Designing a minibinder against a DUF2491 family protein

Our target is a DUF2491 family protein from Acetobacteraceae, possibly just one domain of it. The site combines a short helix, neighbouring strands and several loops, with charged side chains set around a hydrophobic patch.

Here is the target: MFLWLSRRAAGGTTGTGATAGRPPPPGSAEAGFRVGMTFPIDPSPFLLAGSATKVQAPPGGMTNVEAVGTLRGAGVVLHRLYLPGRQGFFQVHTDAAGAIDECRYFSLLDEVTPADAREWGVWLDPAEGMIGWPAFQTRDGKTYGRAWVPGGGRVSPQMLDETVQALDGTAQRRLQAMLYAAPTGAAPPAPPTEFVMVAAIQAADQAWVEIHAGIDVNPAALALPAAPDRRSA

And here is our starting binder, 73 residues long: MRIRIYIKGPEEDDDGRLVLVIMQYDSDRGEVERFTILVSAPDEEVLAILDERGADDDDRDAILLALRRLAAR

Predicted complex (target, then binder):
Amino acid sequence: MFLWLSRRAAGGTTGTGATAGRPPPPGSAEAGFRVGMTFPIDPSPFLLAGSATKVQAPPGGMTNVEAVGTLRGAGVVLHRLYLPGRQGFFQVHTDAAGAIDECRYFSLLDEVTPADAREWGVWLDPAEGMIGWPAFQTRDGKTYGRAWVPGGGRVSPQMLDETVQALDGTAQRRLQAMLYAAPTGAAPPAPPTEFVMVAAIQAADQAWVEIHAGIDVNPAALALPAAPDRRSA
Amino acid sequence: MRIRIYIKGPEEDDDGRLVLVIMQYDSDRGEVERFTILVSAPDEEVLAILDERGADDDDRDAILLALRRLAAR
Repeated sequence: MFLWLSRRAAGGTTGTGATAGRPPPPGSAEAGFRVGMTFPIDPSPFLLAGSATKVQAPPGGMTNVEAVGTLRGAGVVLHRLYLPGRQGFFQVHTDAAGAIDECRYFSLLDEVTPADAREWGVWLDPAEGMIGWPAFQTRDGKTYGRAWVPGGGRVSPQMLDETVQALDGTAQRRLQAMLYAAPTGAAPPAPPTEFVMVAAIQAADQAWVEIHAGIDVNPAALALPAAPDRRSA
Repeated sequence: MRIRIYIKGPEEDDDGRLVLVIMQYDSDRGEVERFTILVSAPDEEVLAILDERGADDDDRDAILLALRRLAAR
């Protein structure tokens, strides 16, 4: 069972005295995550997962980051490294020392644009909405348990504000999200857990729902802090 | 006319029986309807319910698969 967001948000970090006037926590660039950065993708975890997950594997080998998302909310900061062509993204958490303690890859399963307030209620109704319900079931019948907030009843989705930086500018997004998890059933060294992230997204004058499948990946593949890529001589 | 089916997942009904909860959105009417199917229901009964709801073949297959996986638990 993963209590990642609650555990991260409630983590045992007790600050010694708040400091007034300090600047906001640094963003993804200060953590070493930049648009255009490159890194190798090890295809092994995706091949080992195979049909045991719904994750669509990214291309193996060198890739580059098309956009960087900085998600803030619930006392945590997450960094998203978006791959070209909407293939998916790596989502990274760093601890107080700046070391990566979580790295996951997510690929899109589905995207829904609810047509009106009644259809939006399917996703977000305070009593019955699917985002925050104790379980989520994909169309192949697999059931995933709520990972961020344990318990038997519906909870409100987690509110996350994302700043997305790309070559052509910056965008702001608000996410109302919940993470779900289930065993893959695959033997080691295959990834043991499949995640499903369900998020209602608001950006500018648009809103929609994204459903992603994900697995844990080795953070060493991101090589942080990465030296700048080779400059042409 | 567009019908969207959302499988919400299992619940217990008022009698403590396991049901699959389904949300149906009818875009022509702007309406959402919640309905349930007993996990123990025979396939013929399930298919009759889904036919009355206007579910397409893909939705029928997904709901039958979801029910079978819950029943096997």

Every structure and every shift in binding here is a computed prediction, and none is measured. The binder meets the site with three strands and its second helix. Changes are always to the binder, and residues numbered above 100 always belong to the target. Each step builds on the current lead, the best design so far.

We begin with K8Y, in the first strand, and this variant is predicted to be a badly compromised binder. The lysine forms a salt bridge with target E128, hydrogen-bonds to its backbone and lies against W133. With tyrosine, no reliable bound arrangement emerges, plausibly because a neutral ring cannot replace that charge pairing. We keep K8.

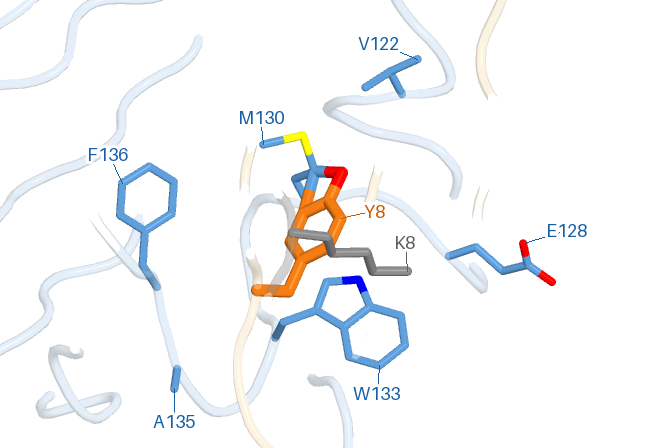
K8Y, with the old side chain in gray, the new in orange, and target residues including E128, M130 and W133 in blue. Each close-up shows one of several predicted models, with close polar atoms joined by dashes; some don't hold up in repeat predictions, and the text doesn't count them.

When A66Y is applied in the second helix, binding should weaken sharply. The alanine only grazes target Q137 and G141, and the tyrosine variant cannot be placed with confidence. There may be too little room for a ring, and alanine stays.

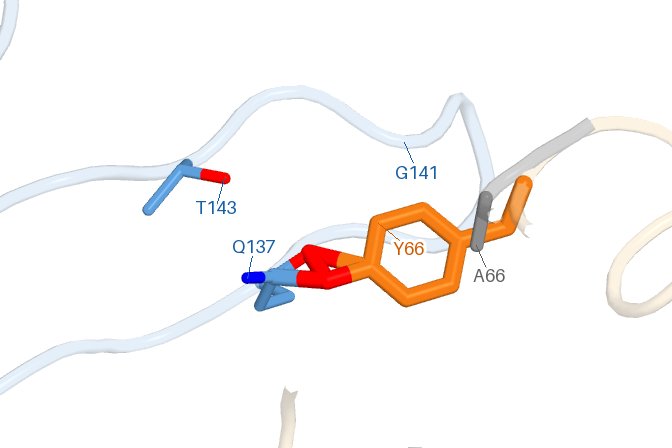
A66Y beside target Q137, G141 and T143.

If we make D59F, in the same helix, the design is expected to bind far less strongly. The aspartate pairs with target R139, whereas phenylalanine has no charge to offer. That may be why the complex becomes uncertain, and we drop the change.

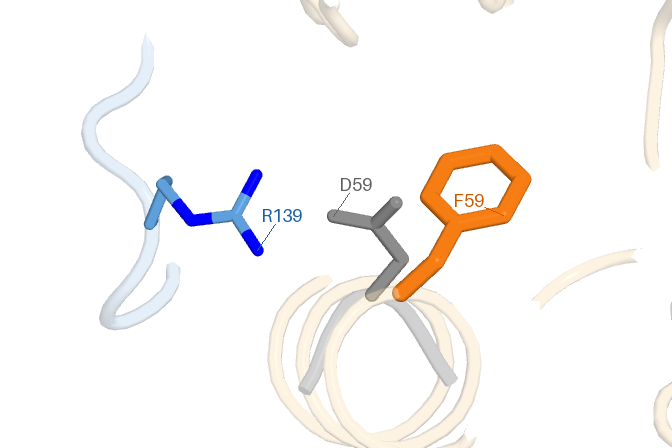
D59F near target R139, with the variant laid onto the earlier pose.

The variant with I7T, E31Q and A62S is modelled as a much poorer binder. In the lead, I7 rests on target Q137, E31 in the third strand brushes R118, and A62 sits against R139. Afterwards there is no dependable pose. Hydroxyl groups may suit the two packing positions poorly, but we cannot separate the three changes, and we keep none.

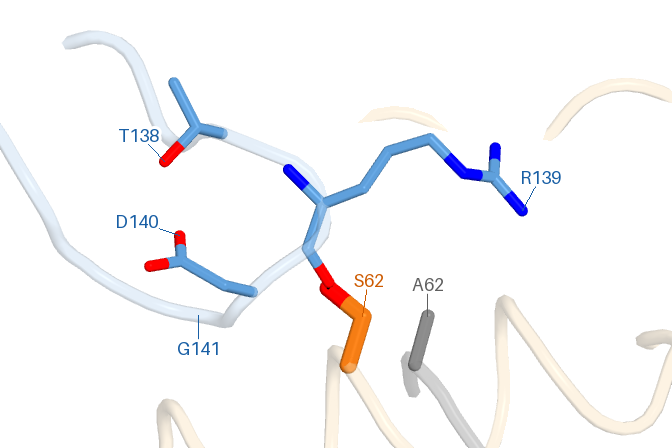
A62S with target T138, R139, D140 and G141.

When R73E is applied at the binder's last residue, binding should strengthen. Neither arginine nor glutamate touches the target steadily, so the contacts do not explain the gain. This variant becomes the current lead.

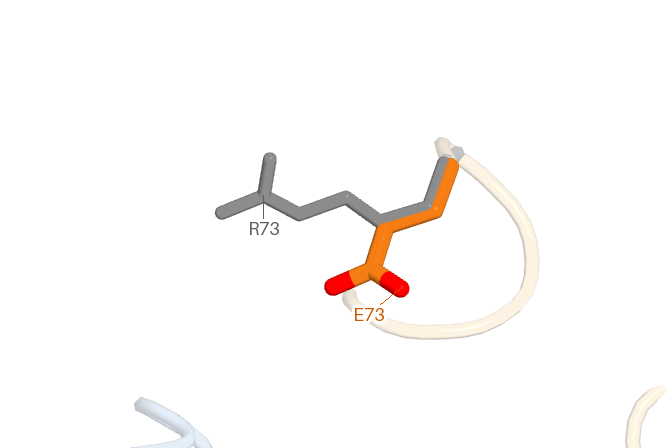
R73E, with no target residue close enough to draw.

If we add D58P, D59E and A62D in the second helix, predicted binding is far weaker. Position 58 loses its backbone hydrogen bond to target R139, and position 59 loses its salt bridge despite staying acidic. D62 still lies against R139 and gains a salt bridge to it, which apparently does not compensate. The placement of the charge may matter, or proline may disturb the backbone. The lead stands.

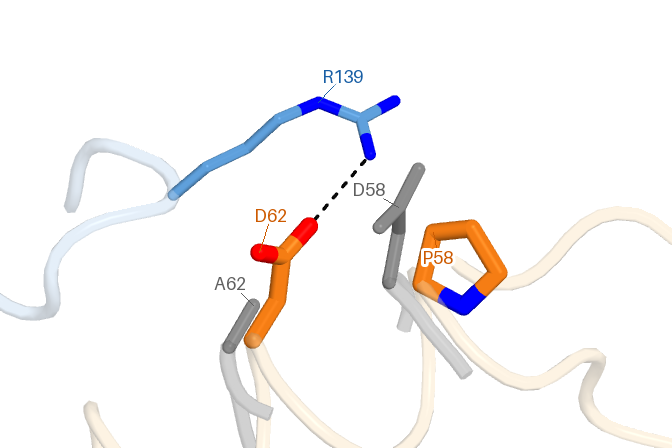
A62D and D58P with target R139.

The variant with R4K, D59Q and L65R is computed to be a greatly weakened binder. In the first strand, K4 keeps the arginine's salt bridge to target E119 but loses its hydrogen bond to the T113 backbone. Q59 lets go of R139, while R65 leans on D140 as the leucine does. Contacts also shift elsewhere, including a new salt bridge from binder R34 to E128. The losses seem to outweigh the gains, and we set all three changes aside.

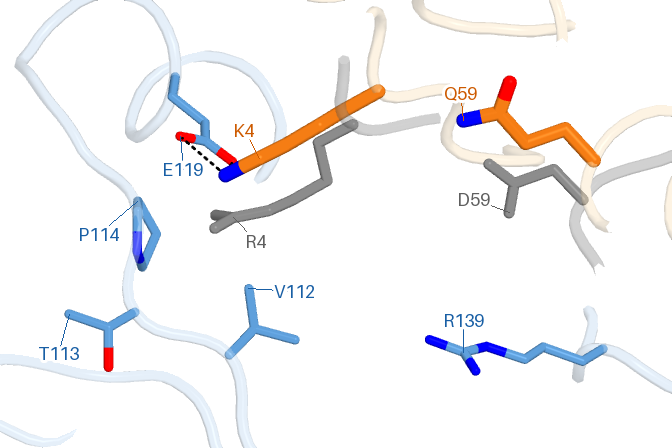
R4K and D59Q with target residues including T113, E119 and R139.

When I7L, Y25H and D51A are applied, the hold on the target should tighten. L7 keeps the contact with Q137 and also reaches R139. In the second strand, H25 gives up the tyrosine's contact with A115 but hydrogen-bonds to E119 as well as D116, a reasonable fit for a small polar ring beside two acids. Position 51, in the first helix, has no lasting contact either way. Among backbone hydrogen bonds, binder I5 gains one to R139, while D58 loses its own and G30 loses one to R118. No single change can take the credit, and all three join R73E in the current lead.

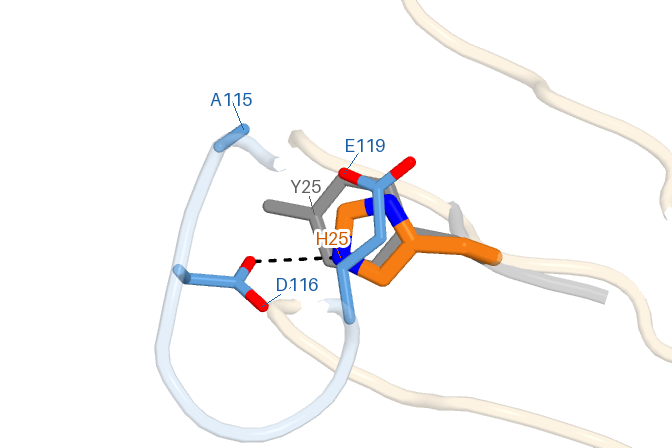
Y25H with target A115, D116 and E119.

If we make R69Y in the second helix, the design is predicted to bind much less strongly. The arginine sits close to like charges on target K54 and K142, but it forms a salt bridge with D140 and lies along G141 and K142. Tyrosine leaves no trustworthy pose, suggesting that these contacts are worth more than any relief from repulsion. R69 stays.

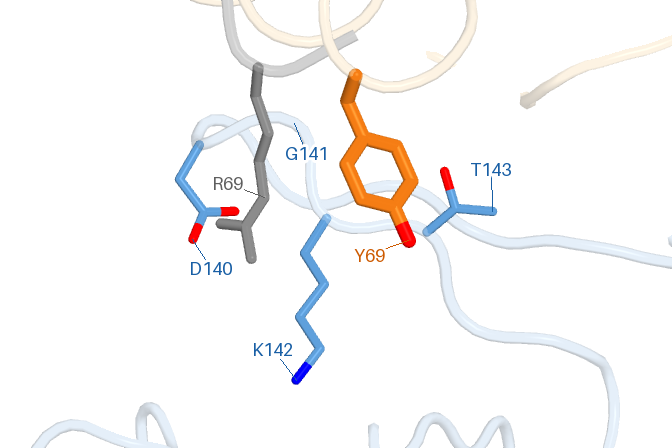
R69Y with target D140, G141, K142 and T143.

The variant with I5L, E31Q and R69Y is modelled as a severely impaired binder. Beforehand, the I5 backbone bonds to target R139, E31 has no steady partner, and R69 pairs with D140. Afterwards the arrangement is uncertain. R69Y could account for this, given its effect alone, and we keep the lead.

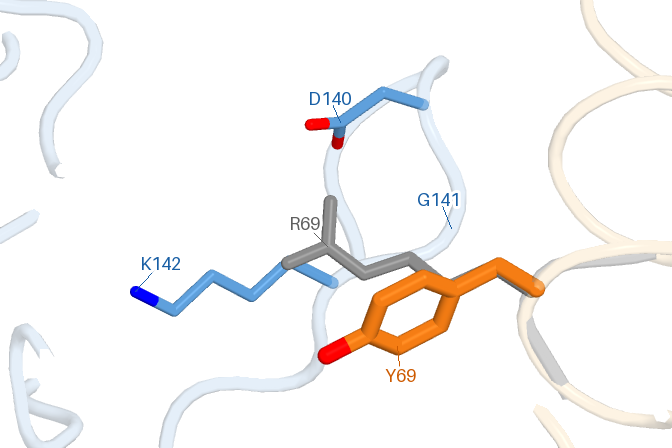
R69Y with target D140, G141 and K142, the variant laid onto the earlier pose.

When L7Y, G9A and A66Q are applied, binding should fall steeply. L7 touches target Q137 and R139, the G9 backbone bonds to Q137, and A66 skims the same stretch. Every replacement is larger, so crowding may explain why no convincing complex appears. We carry none forward.

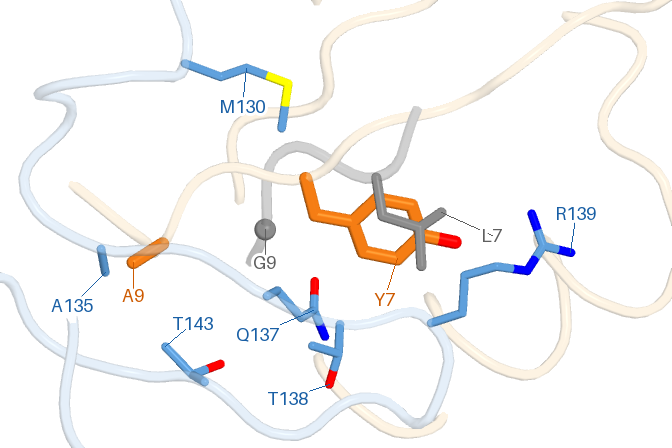
L7Y and G9A with target residues including M130, Q137 and R139.

If we make K8M, H25Y and E31R, expected binding is far weaker. M8 rests on target M130, giving up the lysine's contacts with E128 and W133. Y25 regains A115 but loses the hydrogen bond to E119, and R31 goes from no steady contact to merely brushing R118. Losing the lysine is a likely contributor, as with K8Y, though this step does not isolate it. The lead is unchanged.

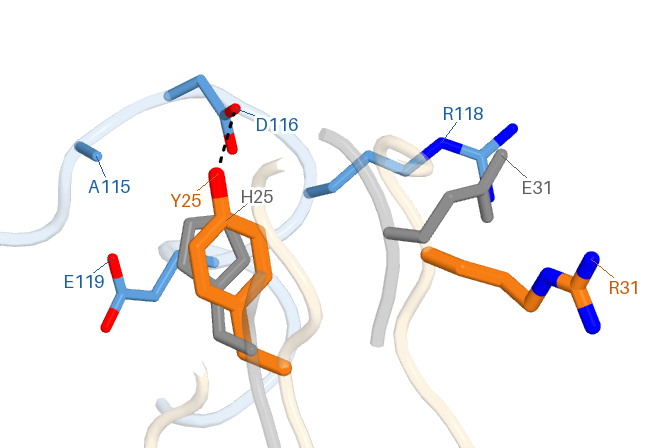
H25Y and E31R with target A115, D116, R118 and E119.

The variant with G30E, A62I and L65N is predicted to be a far worse binder. G30 lightly touches target D116 and R118, A62 lies against R139, and L65 against D140. The new side chains cannot be placed reliably. Added bulk at 30 or 62, or lost hydrocarbon surface at 65, could each be responsible, and we discard the set.

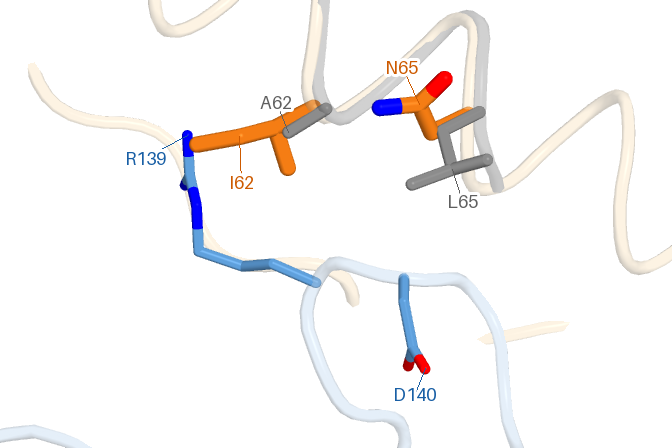
A62I and L65N with target R139 and D140, the variant laid onto the earlier pose.

When G9Y, H25R and A66D are applied, binding should weaken greatly. The lead has tiny residues at 9 and 66 near target Q137, and H25 bonded to D116 and E119, while the variant has no settled pose. Arginine might look suited to those acids, but possible crowding at the other two positions keeps us from judging it. We stay with the lead.

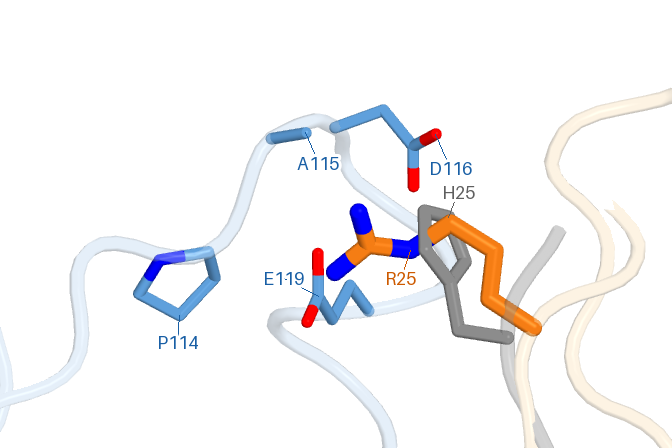
H25R with target P114, A115, D116 and E119, the variant laid onto the earlier pose.

If we make I5E in the first strand, the design is expected to bind about as strongly. Its backbone bond to target R139 fades to a glancing touch, and binder R4 loses contact with V112. Meanwhile the D58 backbone regains its bond to R139, perhaps balancing the loss. I5 stays.

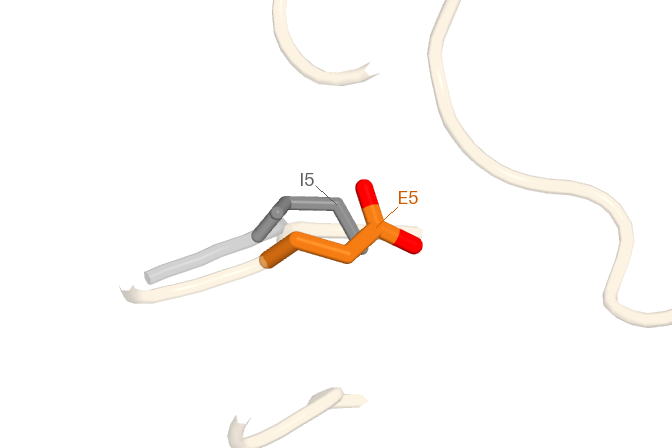
I5E, with no target residue near enough to show.

Variant L7M is modelled as roughly equivalent to the current lead. Methionine keeps the contact with target R139 but not Q137, and the backbone bond to R139 again passes from binder I5 to D58. A flexible hydrophobic chain seems tolerated here, but we retain leucine.

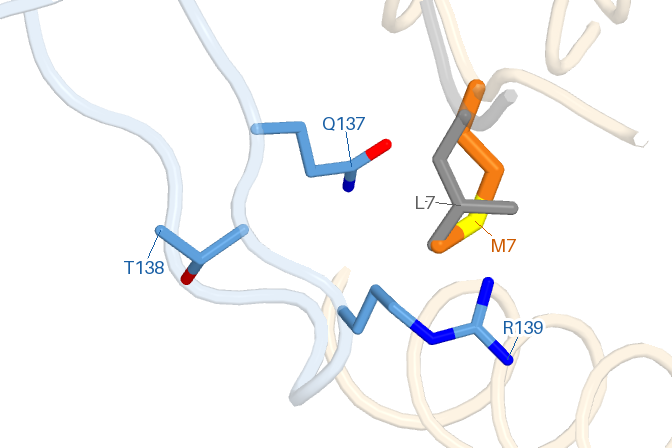
L7M with target Q137, T138 and R139.

The best design overall therefore carries I7L, Y25H, D51A and R73E, and is predicted to bind far better than the start, with a confidently modelled interface.

Its sequence is: MRIRIYLKGPEEDDDGRLVLVIMQHDSDRGEVERFTILVSAPDEEVLAILAERGADDDDRDAILLALRRLAAE

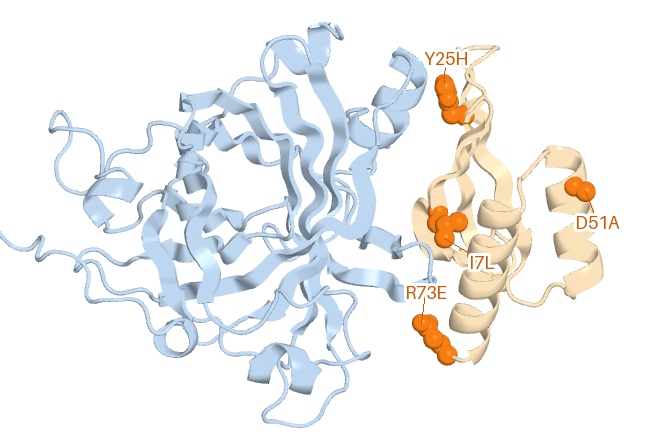
The final complex, with the target in pale blue, the binder in pale orange, and side chains that differ from the start as orange spheres.

So what does this target want? Along the binder's strands, the predictions favor partners for its acids: arginine at 4 for E119, lysine at 8 for E128, and histidine at 25 for D116 and E119, although positions 4 and 25 are never changed alone. Binder Y6 covers the hydrophobic patch of V122, W123 and M130, with M23 and V32 also against V122, though none of the three is varied.

Around the target's stretch from Q137 to K142, the predictions favor complementary charges, with aspartate at 59 for R139 and arginine at 69 for D140. They also lean toward aliphatic chains at 7 and 65 and small residues at 9, 62 and 66, mostly on evidence from combined changes. Glutamate at 73 is favored without any steady contact. What they warn against is trading the salt bridges at 8, 59 or 69 for aromatic rings, or adding bulk where small residues approach the target.